Target, a bacterial tautomerase: MPIQVIASEGVLSASAEQEIFTKLTDLLLELNGLSKSTFMKPNVIGEITIIPKGRTFSGGKPTAIVIFELKVPSIVLPTRDLQLAWIQRATEIVLEAASGTISKDRIWGNVTYAVDGLWGINGHAYTNSEIGAVLAGQAAPY

Starting antibody Fv: VH: QITLKESGPTLVKPTQTLTLTCTVSGFSLTKANVNWIRQPPGKALEWLGVIFHFDLKLYNAAFMSRLTITKDNSKNQVVLTMNNMDPVDTATYYCARTDYSLPRTYFDYWGQGTLVTVSS VL: DIQMTQSPSSLSASVGDRVTITCKASQDIIIFLAWYQQKPGKAPKLLIYDASNRFTGVPDRFSGSGYGTDFTFTISSLQPEDIATYFCQQNMDFPYTFGQGTKLEIK

Structure prediction before any mutation:
Amino acid sequence: MPIQVIASEGVLSASAEQEIFTKLTDLLLELNGLSKSTFMKPNVIGEITIIPKGRTFSGGKPTAIVIFELKVPSIVLPTRDLQLAWIQRATEIVLEAASGTISKDRIWGNVTYAVDGLWGINGHAYTNSEIGAVLAGQAAPY
Amino acid sequence: QITLKESGPTLVKPTQTLTLTCTVSGFSLTKANVNWIRQPPGKALEWLGVIFHFDLKLYNAAFMSRLTITKDNSKNQVVLTMNNMDPVDTATYYCARTDYSLPRTYFDYWGQGTLVTVSS
Amino acid sequence: DIQMTQSPSSLSASVGDRVTITCKASQDIIIFLAWYQQKPGKAPKLLIYDASNRFTGVPDRFSGSGYGTDFTFTISSLQPEDIATYFCQQNMDFPYTFGQGTKLEIK
């Protein structure tokens, strides 16, 4: 489940980059009841993309921004209350880590859901049912 | 021990404002959401609204124009204010929690409820 | 709003009987349904969450199943203390909505 952070140059220090991914990983696992899942925890992956000064935009004008993107199977953050919590709490994690270099109104978050049956782990295309069975202890992971 | 308790007036006149306080113990309001739910006599439960541990408030659209939910984390209190009460608002009012550090929006602990009667 | 419809509205059964109550959602709620017990003059108590999981301390005779729009609650062997109203609740989307309840009585 990739967590992707796109940030303007100068918004995040190197230590802030590490802090963000630790906290976002923990939040995602917590919200889904997966904090102790040996299957799911290593499958929360992430990357950061730092964009050079003057190459990020808002309203078509050069602007310092942060975008955090999450791609998940639809069994993750499936209810409206979890979706609200993810966006709110993930935004606060980014805001705190930026330590005043950016304001909250310059932080955007998105969640994209994969089509059922197209979630690839270890070369296997998982369905939501297959993921659920592994998480319930009713099947071994591929 | 997790507890919630509703307190406030049991009789309100039409057009008056109802104020109910939910006092909680055994958990932090910074780690749970508190919901207000009512049950008219002999009828189904109706969800009124929630205040999230991160202070976002959501209201049922049917009550939104006259409903306010606030909280004070240091006092362990959540307050329901409902304006312009009518006899149809006669119900038992409950506060109920969800533990938001876990993934489920189900009401695991409820207060005992307080019956509010709206009549002249 | 997601409408929750329970059946039956009332039920009379003997001690030891298997009791089944159904709940239908007006749209797909996957597994995001809970079952509650409410005794007269008391607050509701959570029995089942996520369609099939028993809450802490709930006896094994209580169970739930279902997916999508059709859900079932079962008491495998009715006990005298199970006299109550039972209702479902969806937590898929706001506003949260409840079934109208099933009043269970012992013959």

The site combines two helical stretches of the target, around Leu27 to Asn32 and Arg80 to Arg89, with the loop residues Gly33, Pro78 and Thr79. Nonpolar side chains such as Leu31, Leu84 and Ala85 lie among the charged Glu30, Arg80, Asp81 and Arg89. Antibody residues are marked HC (heavy chain) or LC (light chain) and numbered sequentially along each chain; unmarked residues belong to the target. Each variant is built on and compared with the baseline, the best design so far. All structures and binding effects are computed, not measured, and may be mistaken.

Mutating LC tyrosine 96 to lysine has a positive predicted effect. In CDR-L3, the tyrosine only grazes Asp81, whereas the lysine forms a salt bridge with it. Pairing that carboxylate with a flexible, positively charged side chain probably explains the gain, and the variant becomes the baseline.

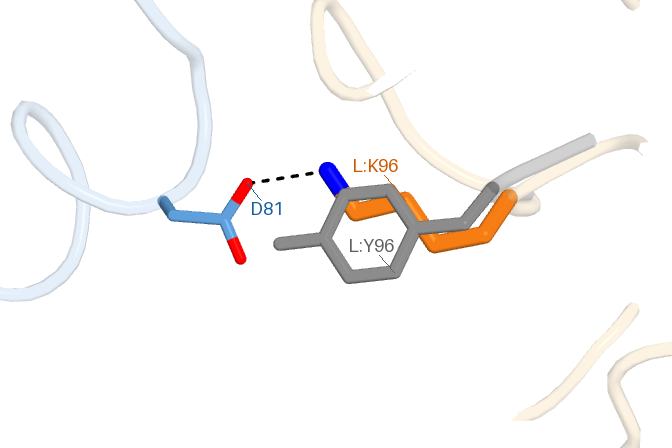
LC tyrosine 96 to lysine beside Asp81, with the old side chain gray, the new one orange and the target blue. These views use one predicted model apiece and draw its polar contacts as dashes; only those that persist from model to model count as bonds in the text.

Together, HC histidine 53 to tyrosine, HC phenylalanine 54 to glycine and LC aspartate 93 to glutamate give a poorer predicted binder. In CDR-H2, HC Tyr53 keeps the contact with Arg89 and adds Glu92, but HC Gly54 gives up the ring's packing against Ala85, Gln88 and Arg89. LC Glu93 loosens the contact with Arg80, the antibody shifts, and HC Leu56 leaves Leu84. The missing ring is a plausible cause, though it is not tested alone.

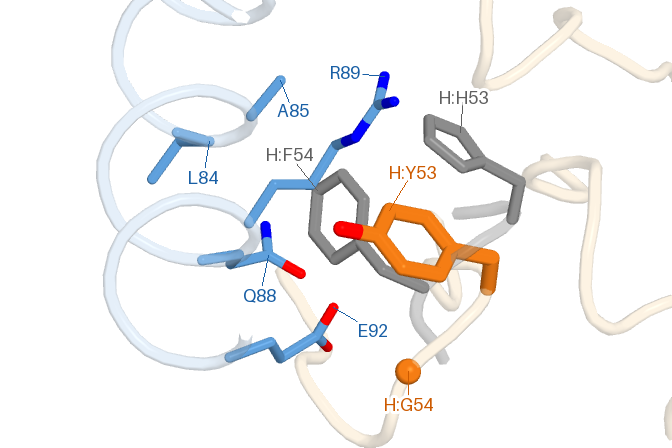
HC phenylalanine 54 to glycine and HC histidine 53 to tyrosine, with Leu84, Ala85, Gln88, Arg89 and Glu92.

For LC phenylalanine 32 to arginine, the predicted effect is negative. Both side chains rest against Pro78 and Thr79 from CDR-L1, so the contacts alone do not explain the loss. An aromatic face may suit the proline ring better than a flexible, charged chain does.

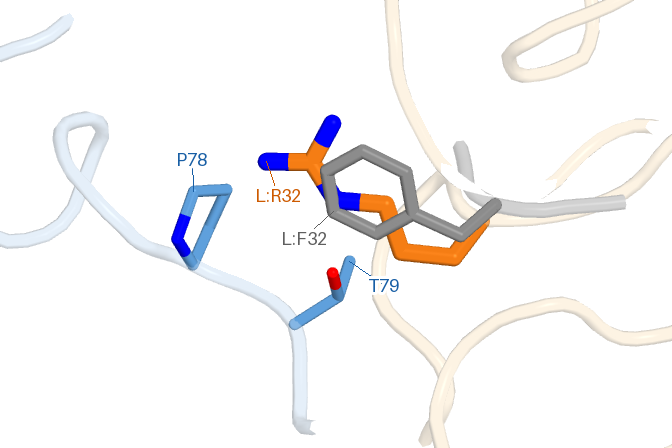
LC phenylalanine 32 to arginine, with Pro78 and Thr79.

Changing HC proline 103 to glycine yields a better predicted binder and is carried forward. The proline in CDR-H3 lies against Asn32 and Gly33, while the glycine lightly brushes these two along with Glu30, Leu31 and Leu82. No firm new contact accounts for the gain, which may come from lifting proline's constraint on the backbone.

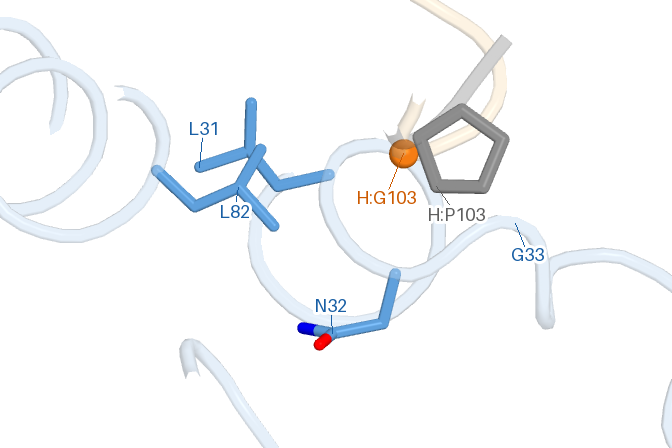
HC proline 103 to glycine, with Leu31, Asn32, Gly33 and Leu82.

With LC methionine 92 to lysine, the predicted effect is about neutral. This CDR-L3 position keeps its backbone-to-backbone hydrogen bond with Arg80, and the lysine adds a bond to the backbone of Pro78. The cost of desolvating the amine may offset that addition. The baseline retains methionine.

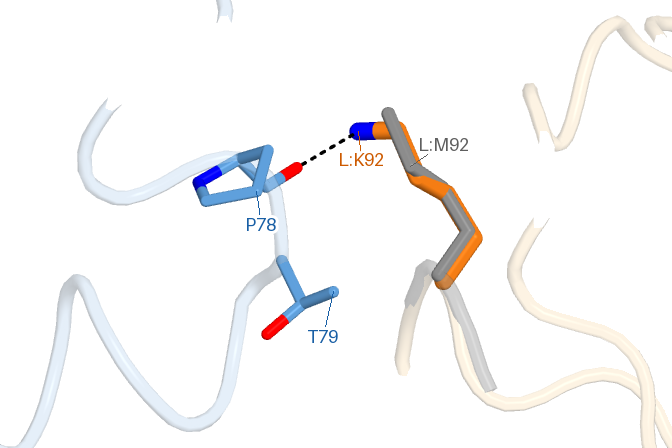
LC methionine 92 to lysine, with Pro78 and Thr79.

Mutating LC methionine 92 to asparagine produces a much poorer predicted binder. The antibody can no longer be placed reliably, so the fate of the Arg80 hydrogen bond is unknown. Since methionine and lysine both serve, the position may prefer a long aliphatic stem to a short polar group.

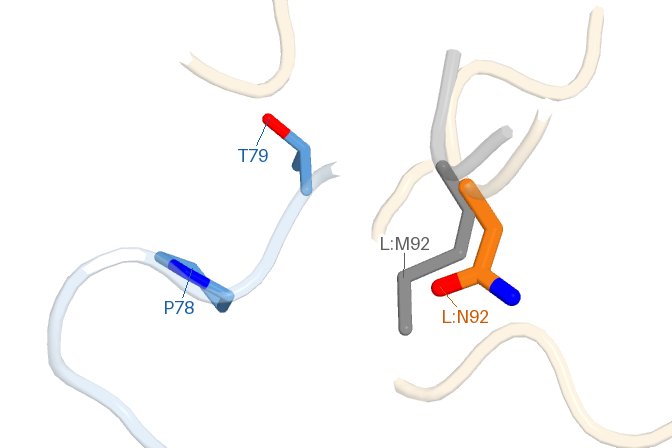
LC methionine 92 to asparagine, overlaid on the baseline pose beside Pro78 and Thr79.

The combination of LC methionine 92 to isoleucine, LC phenylalanine 94 to lysine and LC lysine 96 to tyrosine has a strongly negative predicted effect. No dependable complex emerges. The variant removes both the lysine that pairs with Asp81 and the ring that lies against Arg80, Asp81 and Leu84, and the share of each mutation is unresolved.

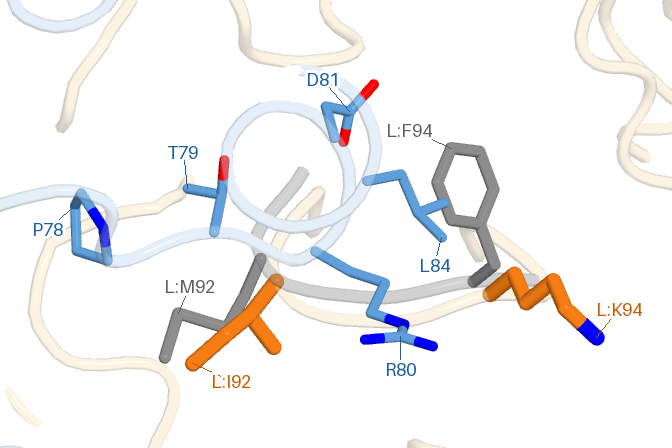
LC phenylalanine 94 to lysine and LC methionine 92 to isoleucine, overlaid on the baseline pose with Pro78, Thr79, Arg80, Asp81 and Leu84.

HC tyrosine 100 to arginine makes a poorer predicted binder. In the baseline, this CDR-H3 tyrosine skims Glu30, Leu31 and Arg89. The arginine settles against Arg89, and repulsion between the two positive charges is the likely penalty.

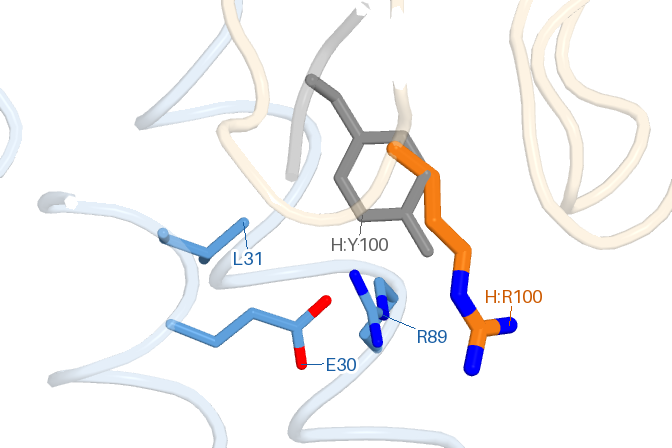
HC tyrosine 100 to arginine, with Glu30, Leu31 and Arg89.

The predicted effect of HC phenylalanine 52 to arginine is strongly negative. The CDR-H2 phenylalanine sits against Leu84, whereas the variant has no well-defined binding geometry. A charged group is probably ill suited to this nonpolar contact.

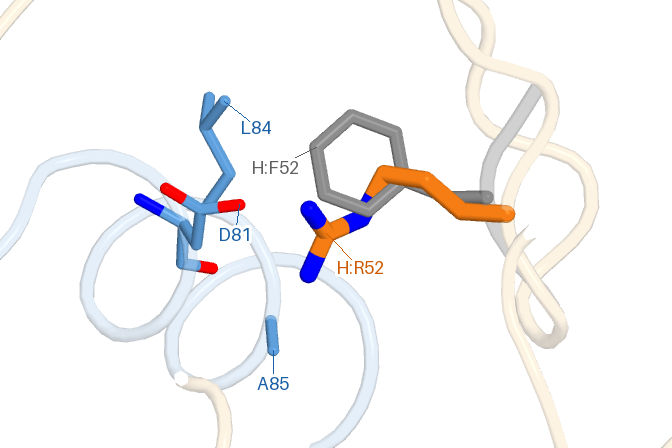
HC phenylalanine 52 to arginine, overlaid on the baseline pose with Asp81, Leu84 and Ala85.

Changing HC glycine 103 to histidine leaves predicted binding about the same, and glycine stays. Histidine replaces the glancing contacts with packing against Asn32 and Gly33, the partners proline had. Tolerance of so large a residue suggests that the earlier gain reflects the removal of proline more than the small size of glycine.

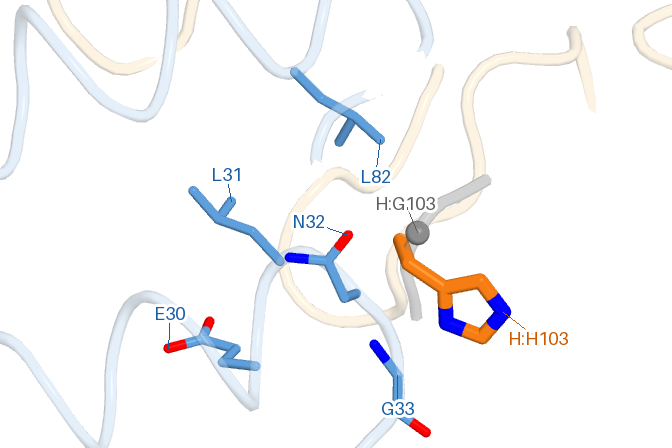
HC glycine 103 to histidine, with Glu30, Leu31, Asn32, Gly33 and Leu82.

The variant with HC phenylalanine 52 to tyrosine is a far poorer predicted binder. Although only a hydroxyl is added to the ring that meets Leu84, the placement of the antibody becomes uncertain. As with arginine, extra polarity or length may be hard to accommodate here.

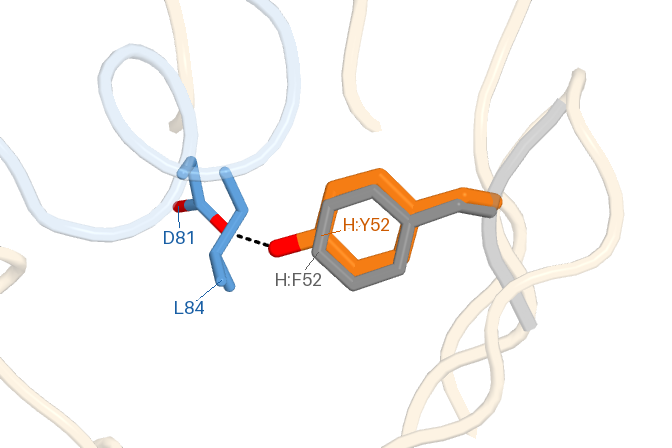
HC phenylalanine 52 to tyrosine, with Asp81 and Leu84.

For HC phenylalanine 52 to tryptophan, HC glycine 103 to asparagine and LC methionine 92 to glutamate together, the predicted effect is large and negative. Without a reliable complex, the baseline contacts with Leu84 and Arg80 cannot be followed. HC position 52 and LC position 92 are each sensitive to single mutations, so either or both could contribute.

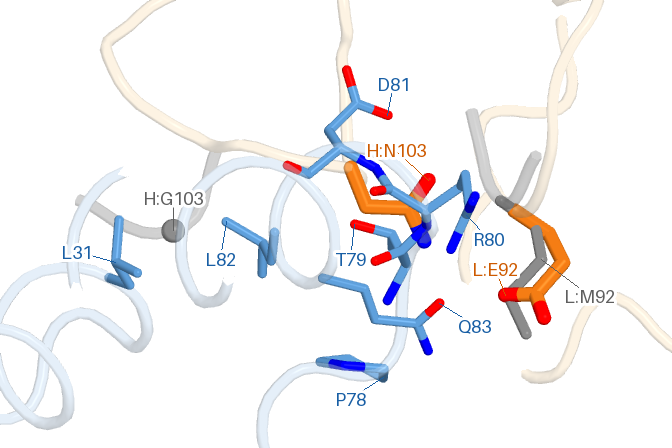
HC glycine 103 to asparagine and LC methionine 92 to glutamate, overlaid on the baseline pose with Leu31 and Pro78 through Gln83.

HC tyrosine 100 to phenylalanine has an essentially neutral predicted effect. Lacking the hydroxyl, the ring trades its light contacts for packing against Leu31, Asp81, Leu82 and Ala85. A nonpolar residue appears to fit, but the closer packing brings no evident advantage, and the baseline is unchanged.

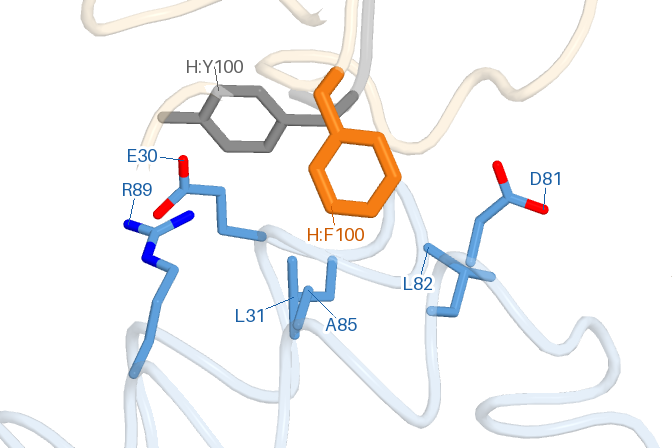
HC tyrosine 100 to phenylalanine, with Glu30, Leu31, Asp81, Leu82, Ala85 and Arg89.

Combining HC phenylalanine 52 to threonine, HC leucine 102 to isoleucine and LC aspartate 93 to proline gives a much poorer predicted binder. The original residues respectively meet Leu84, graze Glu30 and Gly33, and lie against Arg80; the variant cannot be positioned with confidence. Loss of the ring or a proline-induced distortion of CDR-L3 could be responsible, but no mutation is isolated.

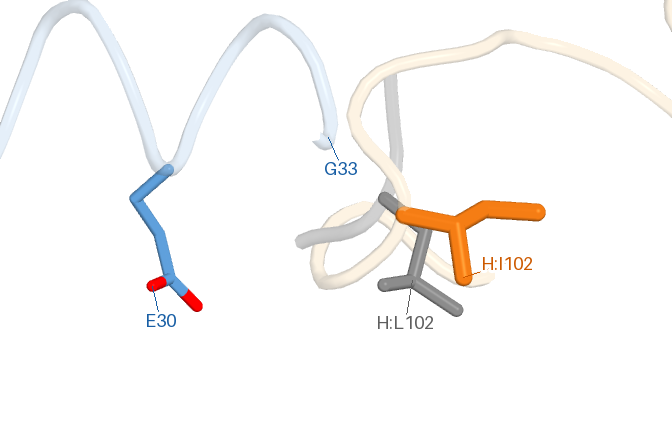
HC leucine 102 to isoleucine, with Glu30 and Gly33.

With HC alanine 32 to tyrosine, HC tyrosine 106 to phenylalanine and LC lysine 96 to tyrosine, the predicted effect is negative. Neither HC position, in CDR-H1 and CDR-H3 respectively, contacts the target consistently before or after. At LC position 96, the salt bridge to Asp81 gives way to a hydrogen bond. That exchange probably matters most, given the earlier comparison of lysine and tyrosine alone.

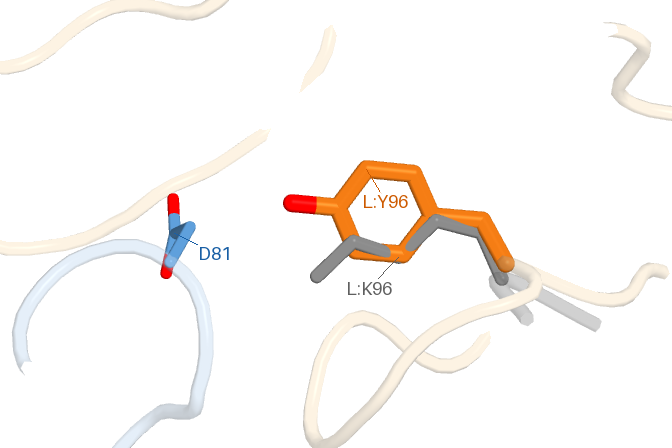
LC lysine 96 to tyrosine, with Asp81.

The variant carrying HC tyrosine 100 to leucine, LC methionine 92 to lysine and LC phenylalanine 94 to leucine is a far better predicted binder and becomes the baseline. HC Leu100 rests against Leu31, which the tyrosine only brushed. LC Lys92 adds a hydrogen bond to the Pro78 backbone and keeps the one to Arg80, while LC Leu94 retains Asp81 but leaves Arg80 and Leu84.

The CDR-H2 contacts also change. HC Phe52 gains Ala85, HC Phe54 moves from Ala85 and Gln88 to Leu27 and Leu31, and HC Leu56 loses Leu84. The two smaller side chains may let a hydrophobic cluster form around Leu31. LC Lys92 is neutral alone and neither leucine is tested separately, so the credit goes to the set.

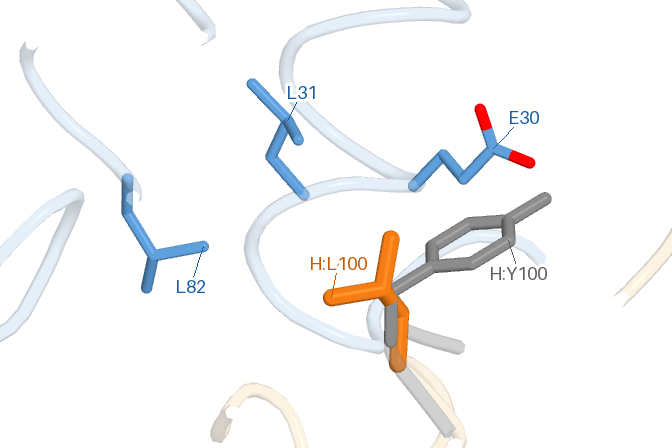
HC tyrosine 100 to leucine, with the previous binder overlaid on the new pose beside Glu30, Leu31 and Leu82.

Mutating HC leucine 58 to tyrosine has a negative predicted effect. The CDR-H2 leucine contacts Asp81 and Leu84, while the tyrosine keeps only Leu84. HC Phe52 moves from Ala85 to Asp81 and Leu84, and HC Phe54 leaves Leu27 and Leu31 for Ala85. The bulkier ring seems to undo part of the preceding rearrangement, and leucine is retained.

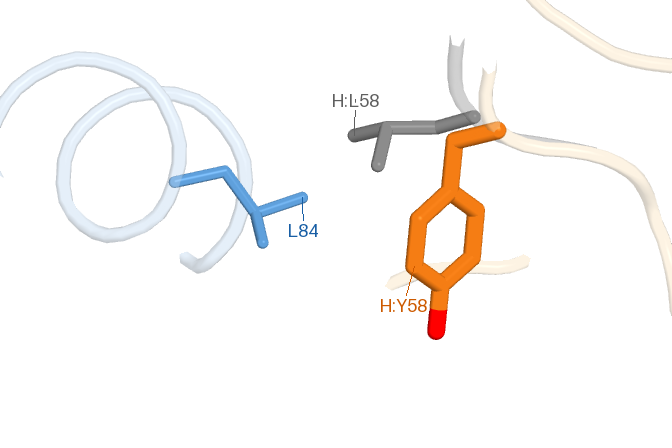
HC leucine 58 to tyrosine, with the baseline overlaid on the variant's pose beside Leu84.

The best design overall is a far better predicted binder than the start. It carries HC tyrosine 100 to leucine, HC proline 103 to glycine, LC methionine 92 to lysine, LC phenylalanine 94 to leucine and LC tyrosine 96 to lysine.

Its sequence: VH: QITLKESGPTLVKPTQTLTLTCTVSGFSLTKANVNWIRQPPGKALEWLGVIFHFDLKLYNAAFMSRLTITKDNSKNQVVLTMNNMDPVDTATYYCARTDLSLGRTYFDYWGQGTLVTVSS VL: DIQMTQSPSSLSASVGDRVTITCKASQDIIIFLAWYQQKPGKAPKLLIYDASNRFTGVPDRFSGSGYGTDFTFTISSLQPEDIATYFCQQNKDLPKTFGQGTKLEIK

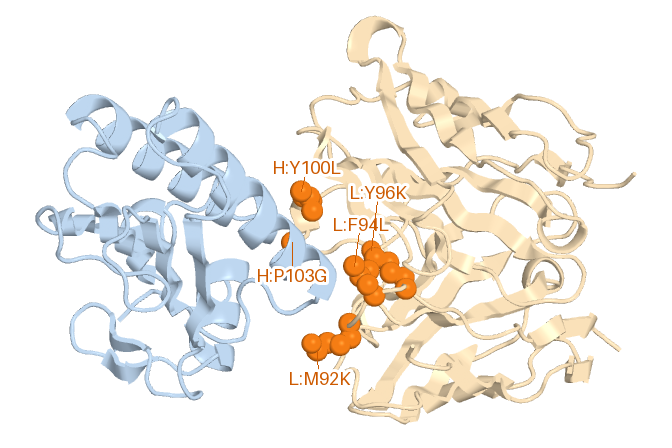
The final complex, with the target pale blue, the binder pale orange and side chains that differ from the start as orange spheres.

Against this target, the predictions favor a binder that pairs Asp81 with lysine at LC position 96 and covers the neighboring helices with nonpolar side chains. In the final model, HC Thr105 also hydrogen-bonds to Asp81, flanked by HC Leu58 and LC Leu94. HC Phe52 meets Ala85, HC Phe54 and HC Leu100 cover Leu31, and LC Phe32 lies against Pro78 and Thr79. LC position 92 bonds to Arg80 through its backbone and accepts methionine or lysine, with lysine favored in combination with leucines at HC position 100 and LC position 94. HC position 103 accepts glycine or histidine.

The predictions disfavor proline at HC position 103, a positive charge near Arg89 at HC position 100, asparagine at LC position 92, arginine at LC position 32 and tyrosine at HC position 58. They also argue for keeping HC Phe52, where even an added hydroxyl carries a large predicted cost.